# Changes to a minibinder for a SnoaL-like protein

The target is a SnoaL-like protein from Enterobacterales.

Target sequence: MDMPSAVQAFFTAEDLDSVVSAFTPDAVVKDEGNTYRGRQAIREWRVAARQKYQYVAEPIEAIAQGDRVKVRARVSGNFPGSPVIPGYLFRLTVEQIDGLEIAYD

Starting binder sequence: MTMDELIDEMAAHLRVFVEEGDAEAARRFMEAARELMRLMREHPEEVTAEIGPSFNLLYYTFRLAVRRHKAESPEVRRFKEEVRRFLN

All structures and binding effects described here are computed predictions, and none has been measured.

## Helices 1 and 3 of the binder

Step 1 makes two changes to the starting design, the first template: A11I in helix 1 and N56F in helix 3. A11 rests against target P80, while N56 touches target E32 and hydrogen-bonds to the backbone of target D31. The pair is expected to reduce affinity greatly. The model cannot place this binder with confidence. Either larger side chain could crowd the interface, but their effects cannot be separated.

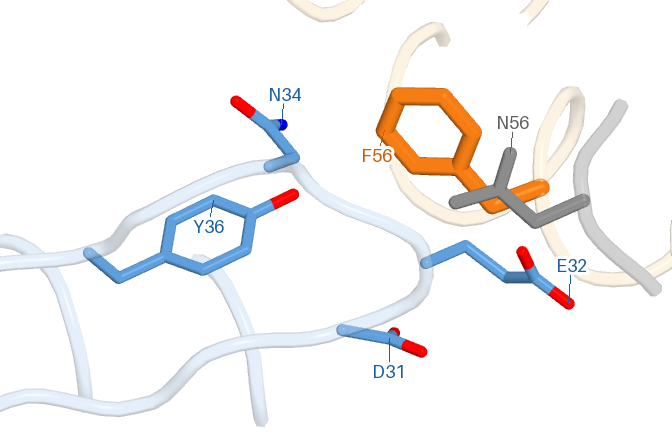
N56F near target D31, E32, N34 and Y36, with the old side chain gray, the new one orange and target residues blue. Each close-up shows one of several predicted models, with close polar atoms joined by dashes; the discussion ignores those that don't recur across predictions.

Step 2 tries V18H, at a helix 1 position that lies against target G81. This design is more likely to bind, by the model, and becomes the template. H18 meets the same glycine. A flat, polar ring may suit the exposed backbone there better than valine, although no new partner appears.

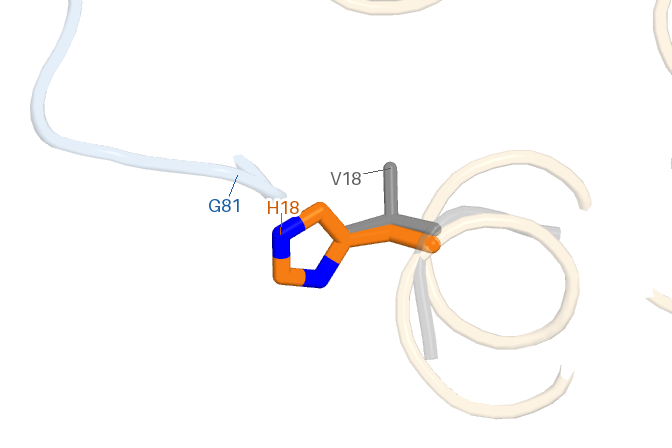
V18H beside target G81.

Step 3, L14E, replaces a leucine that leans on target P80. By the score, the result is far inferior. The binder adopts a different pose, in which E14 forms salt bridges with target R68 and R91. A charge probably fits poorly against the nonpolar proline ring, and the new pairings do not appear to compensate.

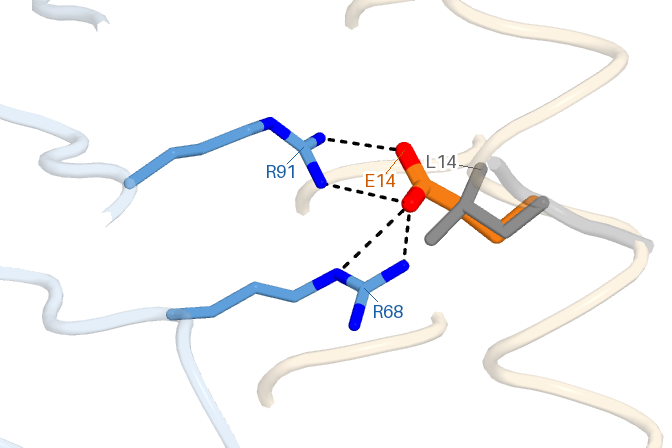
L14E with target R68 and R91, the old binder overlaid on the new pose.

Step 4 brings E50V to helix 3, where the glutamate only grazes target A48, Q51 and K52. The change is expected to reduce affinity and is dropped. V50 sits against target K52, and binder L57 gains contact with target Y53. Losing a negative charge near the lysine may outweigh the added packing in this template.

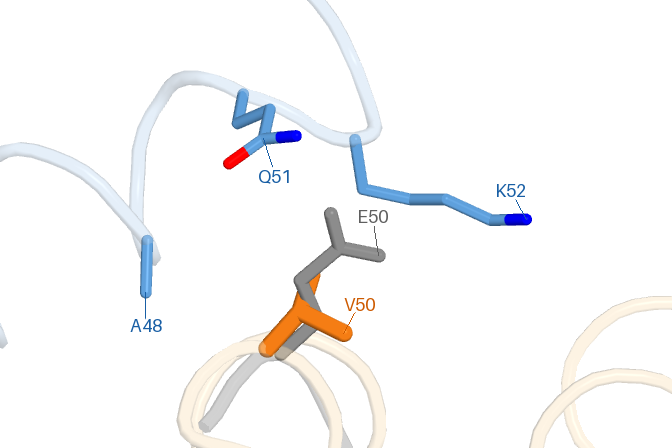
E50V among target A48, Q51 and K52.

Step 5 is N56R, at the asparagine that in this template hydrogen-bonds to the backbone of target D31 and E32. The model finds binding far less likely. No reliable pose emerges, perhaps because arginine is too long for a position so near the target's main chain.

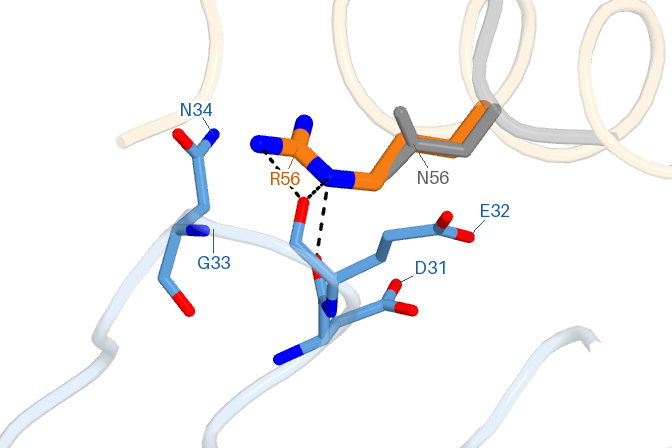
N56R alongside target D31, E32, G33 and N34.

Step 6 makes Y60L in helix 3. The tyrosine lies across target V84, P86 and Y104 and hydrogen-bonds to the backbone of target I85. A large reduction in affinity is expected. L60 still reaches V84 and Y104 but loses P86 and the hydrogen bond, which suggests that hydrophobic character alone is not enough here.

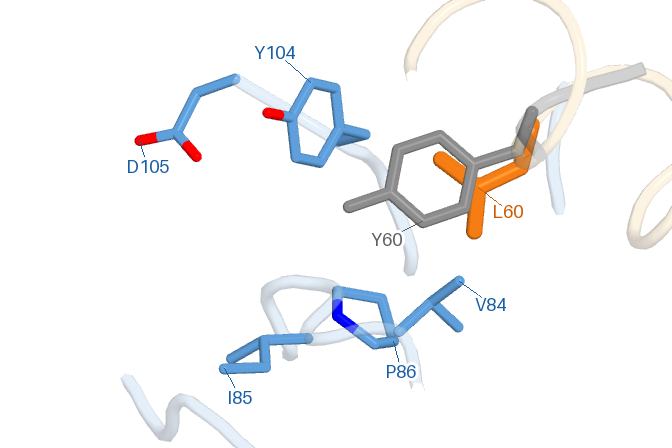
Y60L with target V84, I85, P86, Y104 and D105.

Step 7, R15D, reverses the charge of a helix 1 residue in contact with target P80. The variant is far inferior by the score. D15 still touches P80, so the contacts do not explain the drop. Possibly the short aspartate holds its charge too close to the proline, where arginine offers a stretch of methylene groups.

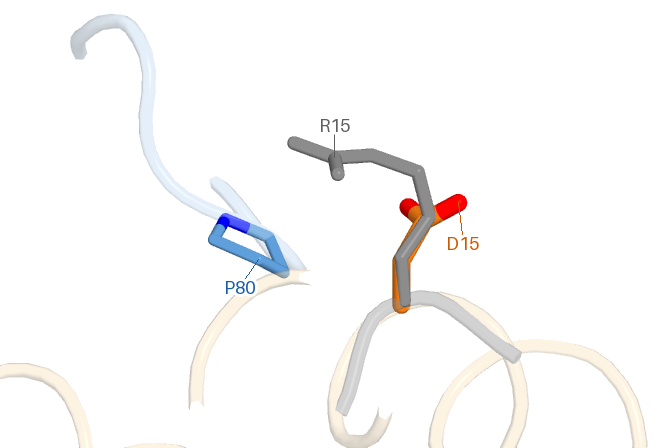
R15D next to target P80.

## Around target N34, K52 and P80

Step 8 introduces G52K in helix 3, where the glycine just brushes target N34. The change is expected to enhance affinity, and it joins H18 in the template. Binder K52 now lies against target N34. Its long side chain probably spans a gap that glycine leaves open.

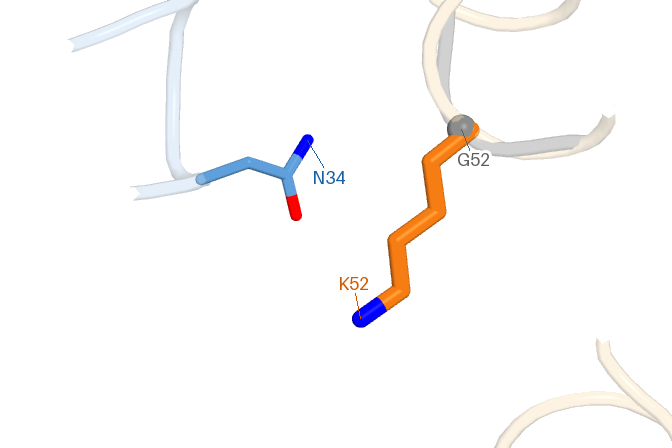
Binder G52K beside target N34.

Step 9 combines A11M and K52M, at binder positions touching target P80 and N34 respectively. By the model, this binder is much less likely to bind. Its placement on the target is uncertain. Methionine may be too large at position 11, or the lysine may be missed at 52, and the pair cannot distinguish these explanations.

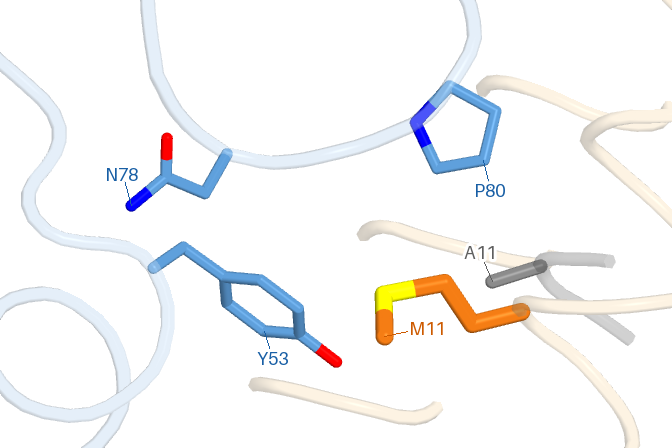
A11M near target Y53, N78 and P80.

Step 10, D4E, lengthens an acidic residue early in helix 1 that has no consistent target contact. The design is inferior by the score, so D4 stays. E4 does form a salt bridge with target K52, leaving the loss unexplained by contacts. In general, an exposed salt bridge may bring little benefit because water competes for both charges.

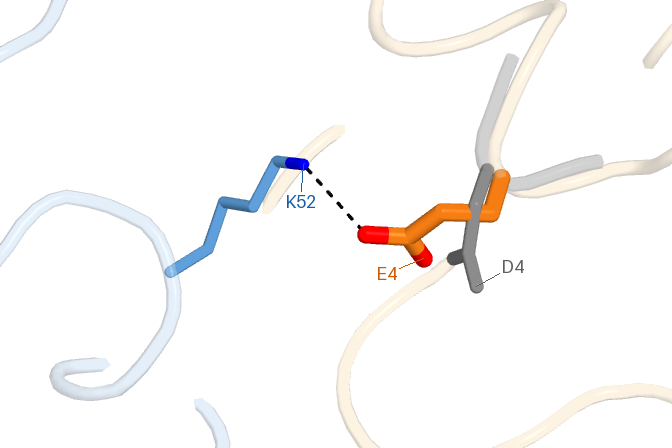
D4E with target K52.

Step 11 pairs R15K with L57T. R15 contacts target P80, and L57, in helix 3, nestles against target Y55 and F79. Together they are expected to reduce affinity sharply, and the model gives no dependable pose. Putting a small, polar threonine against aromatic rings seems the more disruptive change, but neither is tested alone.

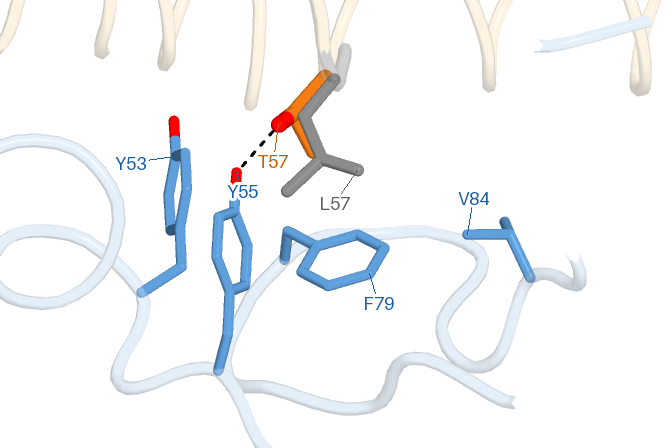
L57T among target Y53, Y55, F79 and V84.

## Helix 3 and its neighbours on the binding face

Step 12, Y60F, removes the hydroxyl from the tyrosine that bonds to the backbone of target I85 and touches target V84, P86 and Y104. Binding becomes far less likely, by the model. F60 keeps the ring's packing partners but not the hydrogen bond. Backbone bonds from binder N56 to target E32 and from binder R63 to target Y104 also vanish, with N56 now simply resting on E32. The hydroxyl may help seat this stretch of helix.

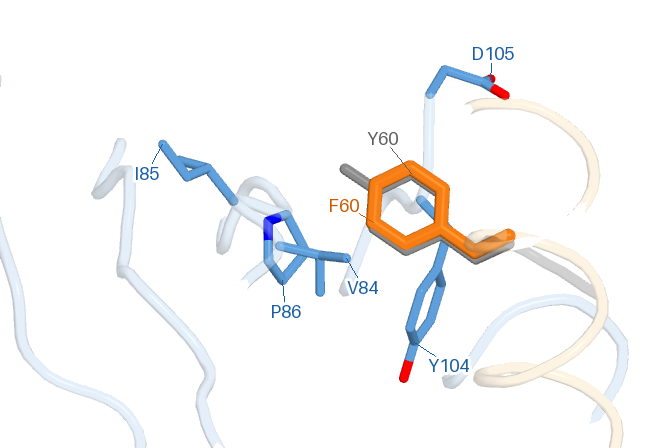
Y60F with target V84, I85, P86, Y104 and D105.

Step 13 repeats N56R, now with binder K52 present, again replacing the asparagine bonded to the backbone of target D31 and E32. It is far inferior to the template by the score. As before, the binder finds no convincing position, consistent with too little room for arginine.

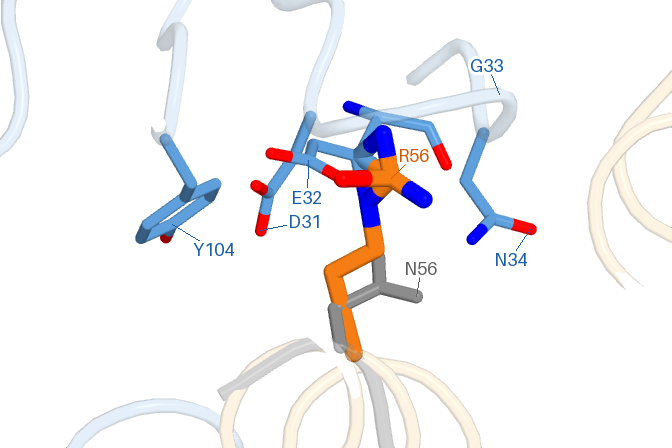
N56R near target D31, E32, G33, N34 and Y104.

Step 14 revisits E50V, with the glutamate now resting on target A48. Predicted affinity is essentially unchanged, and the template keeps E50. V50 touches target K52 instead, apparently an even trade. In neither template does valine offer an advantage.

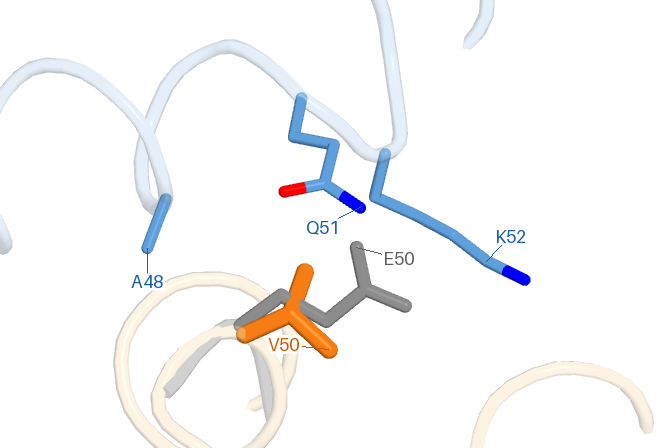
E50V beside target A48, Q51 and K52.

Step 15 enlarges two helix 3 residues through S54V and L57W. S54 skims target K52 and Y53, while L57 contacts target Y55 and F79. The model rates this design much less likely to bind and cannot settle on a pose. Tryptophan may overfill the leucine's space, or the branched valine may disturb the helix or its approach to the target.

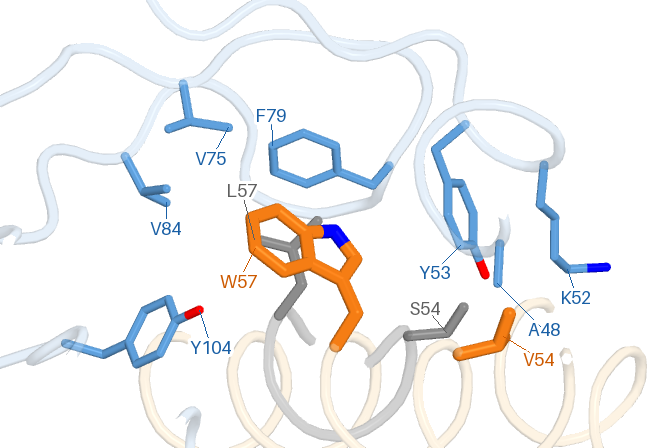
L57W and S54V amid target A48, K52, Y53, V75, F79, V84 and Y104.

Step 16 applies A11S and N56E, altering the alanine on target P80 and the asparagine bonded to the backbone of target D31 and E32. A steep reduction in affinity is expected. There is no trustworthy pose to inspect. E56 could be repelled by those acidic target residues, and serine could suit the proline less well than alanine, but neither effect is isolated.

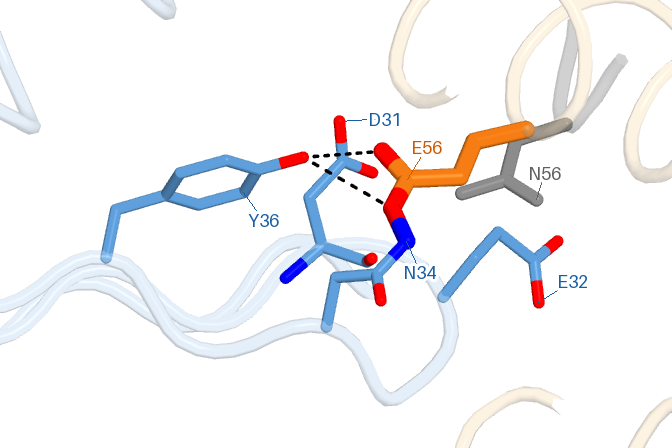
N56E near target D31, E32, N34 and Y36.

Step 17 joins Y60F to R63V. Y60 touches target V84, P86 and Y104 and bonds to the I85 backbone, while R63 has a salt bridge to target E32 and a bond to the Y104 backbone. The combination is far inferior by the score. F60 retains only Y104, and V63 has no stable partner. Binder N56 loses its bond to target E32, though binder L57 gains target Y53. Since Y60F alone is already very costly, the share due to R63V is unclear.

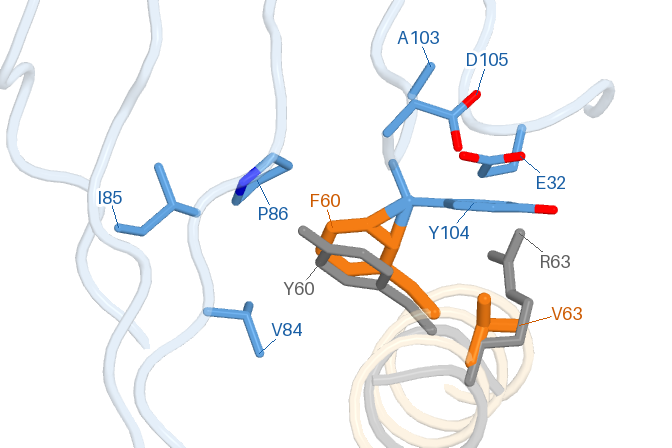
Y60F and R63V with target E32, V84, I85, P86, A103, Y104 and D105.

Step 18 makes R15Q and N56G, replacing the arginine on target P80 and the asparagine bonded to the backbone of target D31 and E32. The design is superior by the score, and both changes enter the template. Q15 stays on P80, and G56 only grazes E32. Binder Y60 gains target E32 and A103 while giving up Y104 and its bond to I85. Binder R63 loses its bond to target Y104, and L87 in helix 4 picks up target G33.

Removing the side chain at 56 may let helix 3 settle into a fit that is worth the lost hydrogen bonds. Glutamine at 15 could contribute too, so neither change takes the credit alone.

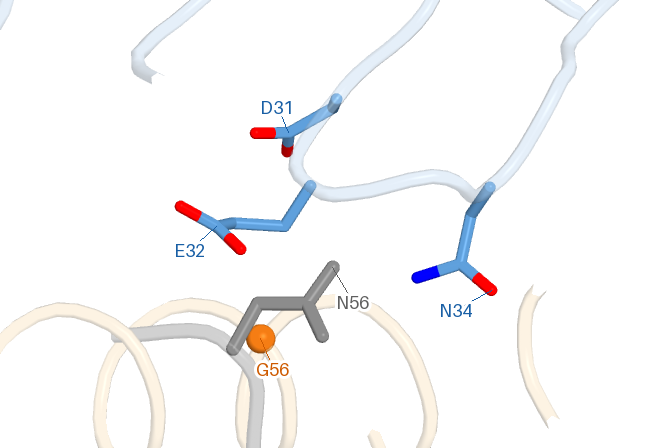
N56G beside target D31, E32 and N34.

Step 19 tries Y60I, with the tyrosine now lying against target E32, V84, P86 and A103. The change is expected to reduce affinity greatly and is not kept. I60 touches target E32 and Y104 but none of V84, P86 and A103. Binder L57 and T61 gain target Y53 and F79 respectively, apparently too little to replace the ring's broad coverage.

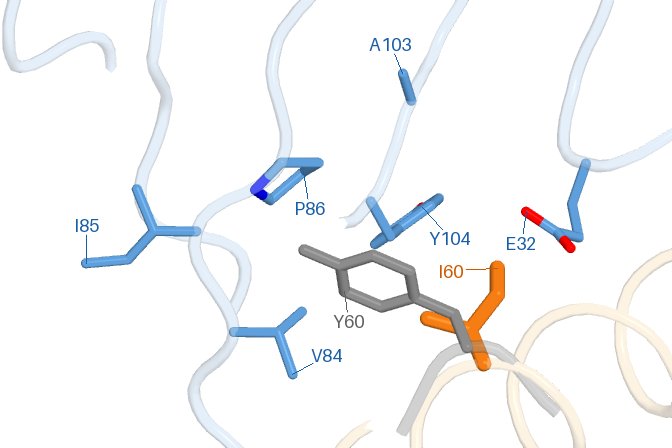
Y60I among target E32, V84, I85, P86, A103 and Y104.

## The whole interface

The best design is the template from step 18, carrying R15Q, V18H, G52K and N56G. By the model, it is far more likely to bind than the starting design, and its interface is predicted with confidence.

Final binder sequence: MTMDELIDEMAAHLQVFHEEGDAEAARRFMEAARELMRLMREHPEEVTAEIKPSFGLLYYTFRLAVRRHKAESPEVRRFKEEVRRFLN

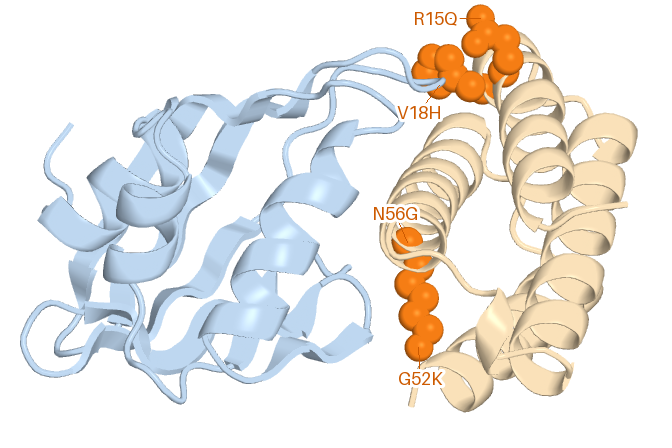
The final complex, with the target pale blue, the binder pale orange and side chains that differ from the start as orange spheres.

The predictions favor a binder whose helix 1 covers target P80 and G81, with alanine at 11, leucine at 14, glutamine or arginine at 15 and histidine at 18. Acidic replacements at 14 and 15 are strongly disfavored. Every design that alters A11 also fares badly, though always alongside another change.

On helix 3, they favor tyrosine at 60 against target V84 and P86. Leucine, isoleucine and even phenylalanine fall far short, although the best design does without the tyrosine's bond to target I85. Lysine suits binder position 52, beside target N34. Leucine at 57, on target Y55 and F79, and arginine at 63, paired with target E32, look worth keeping, on the weaker evidence of contacts and paired changes.

At binder position 56, the predictions lean toward a small residue, with glycine accompanying Q15 in the best design. Arginine there is one to avoid, and phenylalanine and glutamate are suspect. Added contacts from binder positions 4 and 50 bring no predicted gain, which suggests that fit at the center of this site matters more than extra contacts at its rim.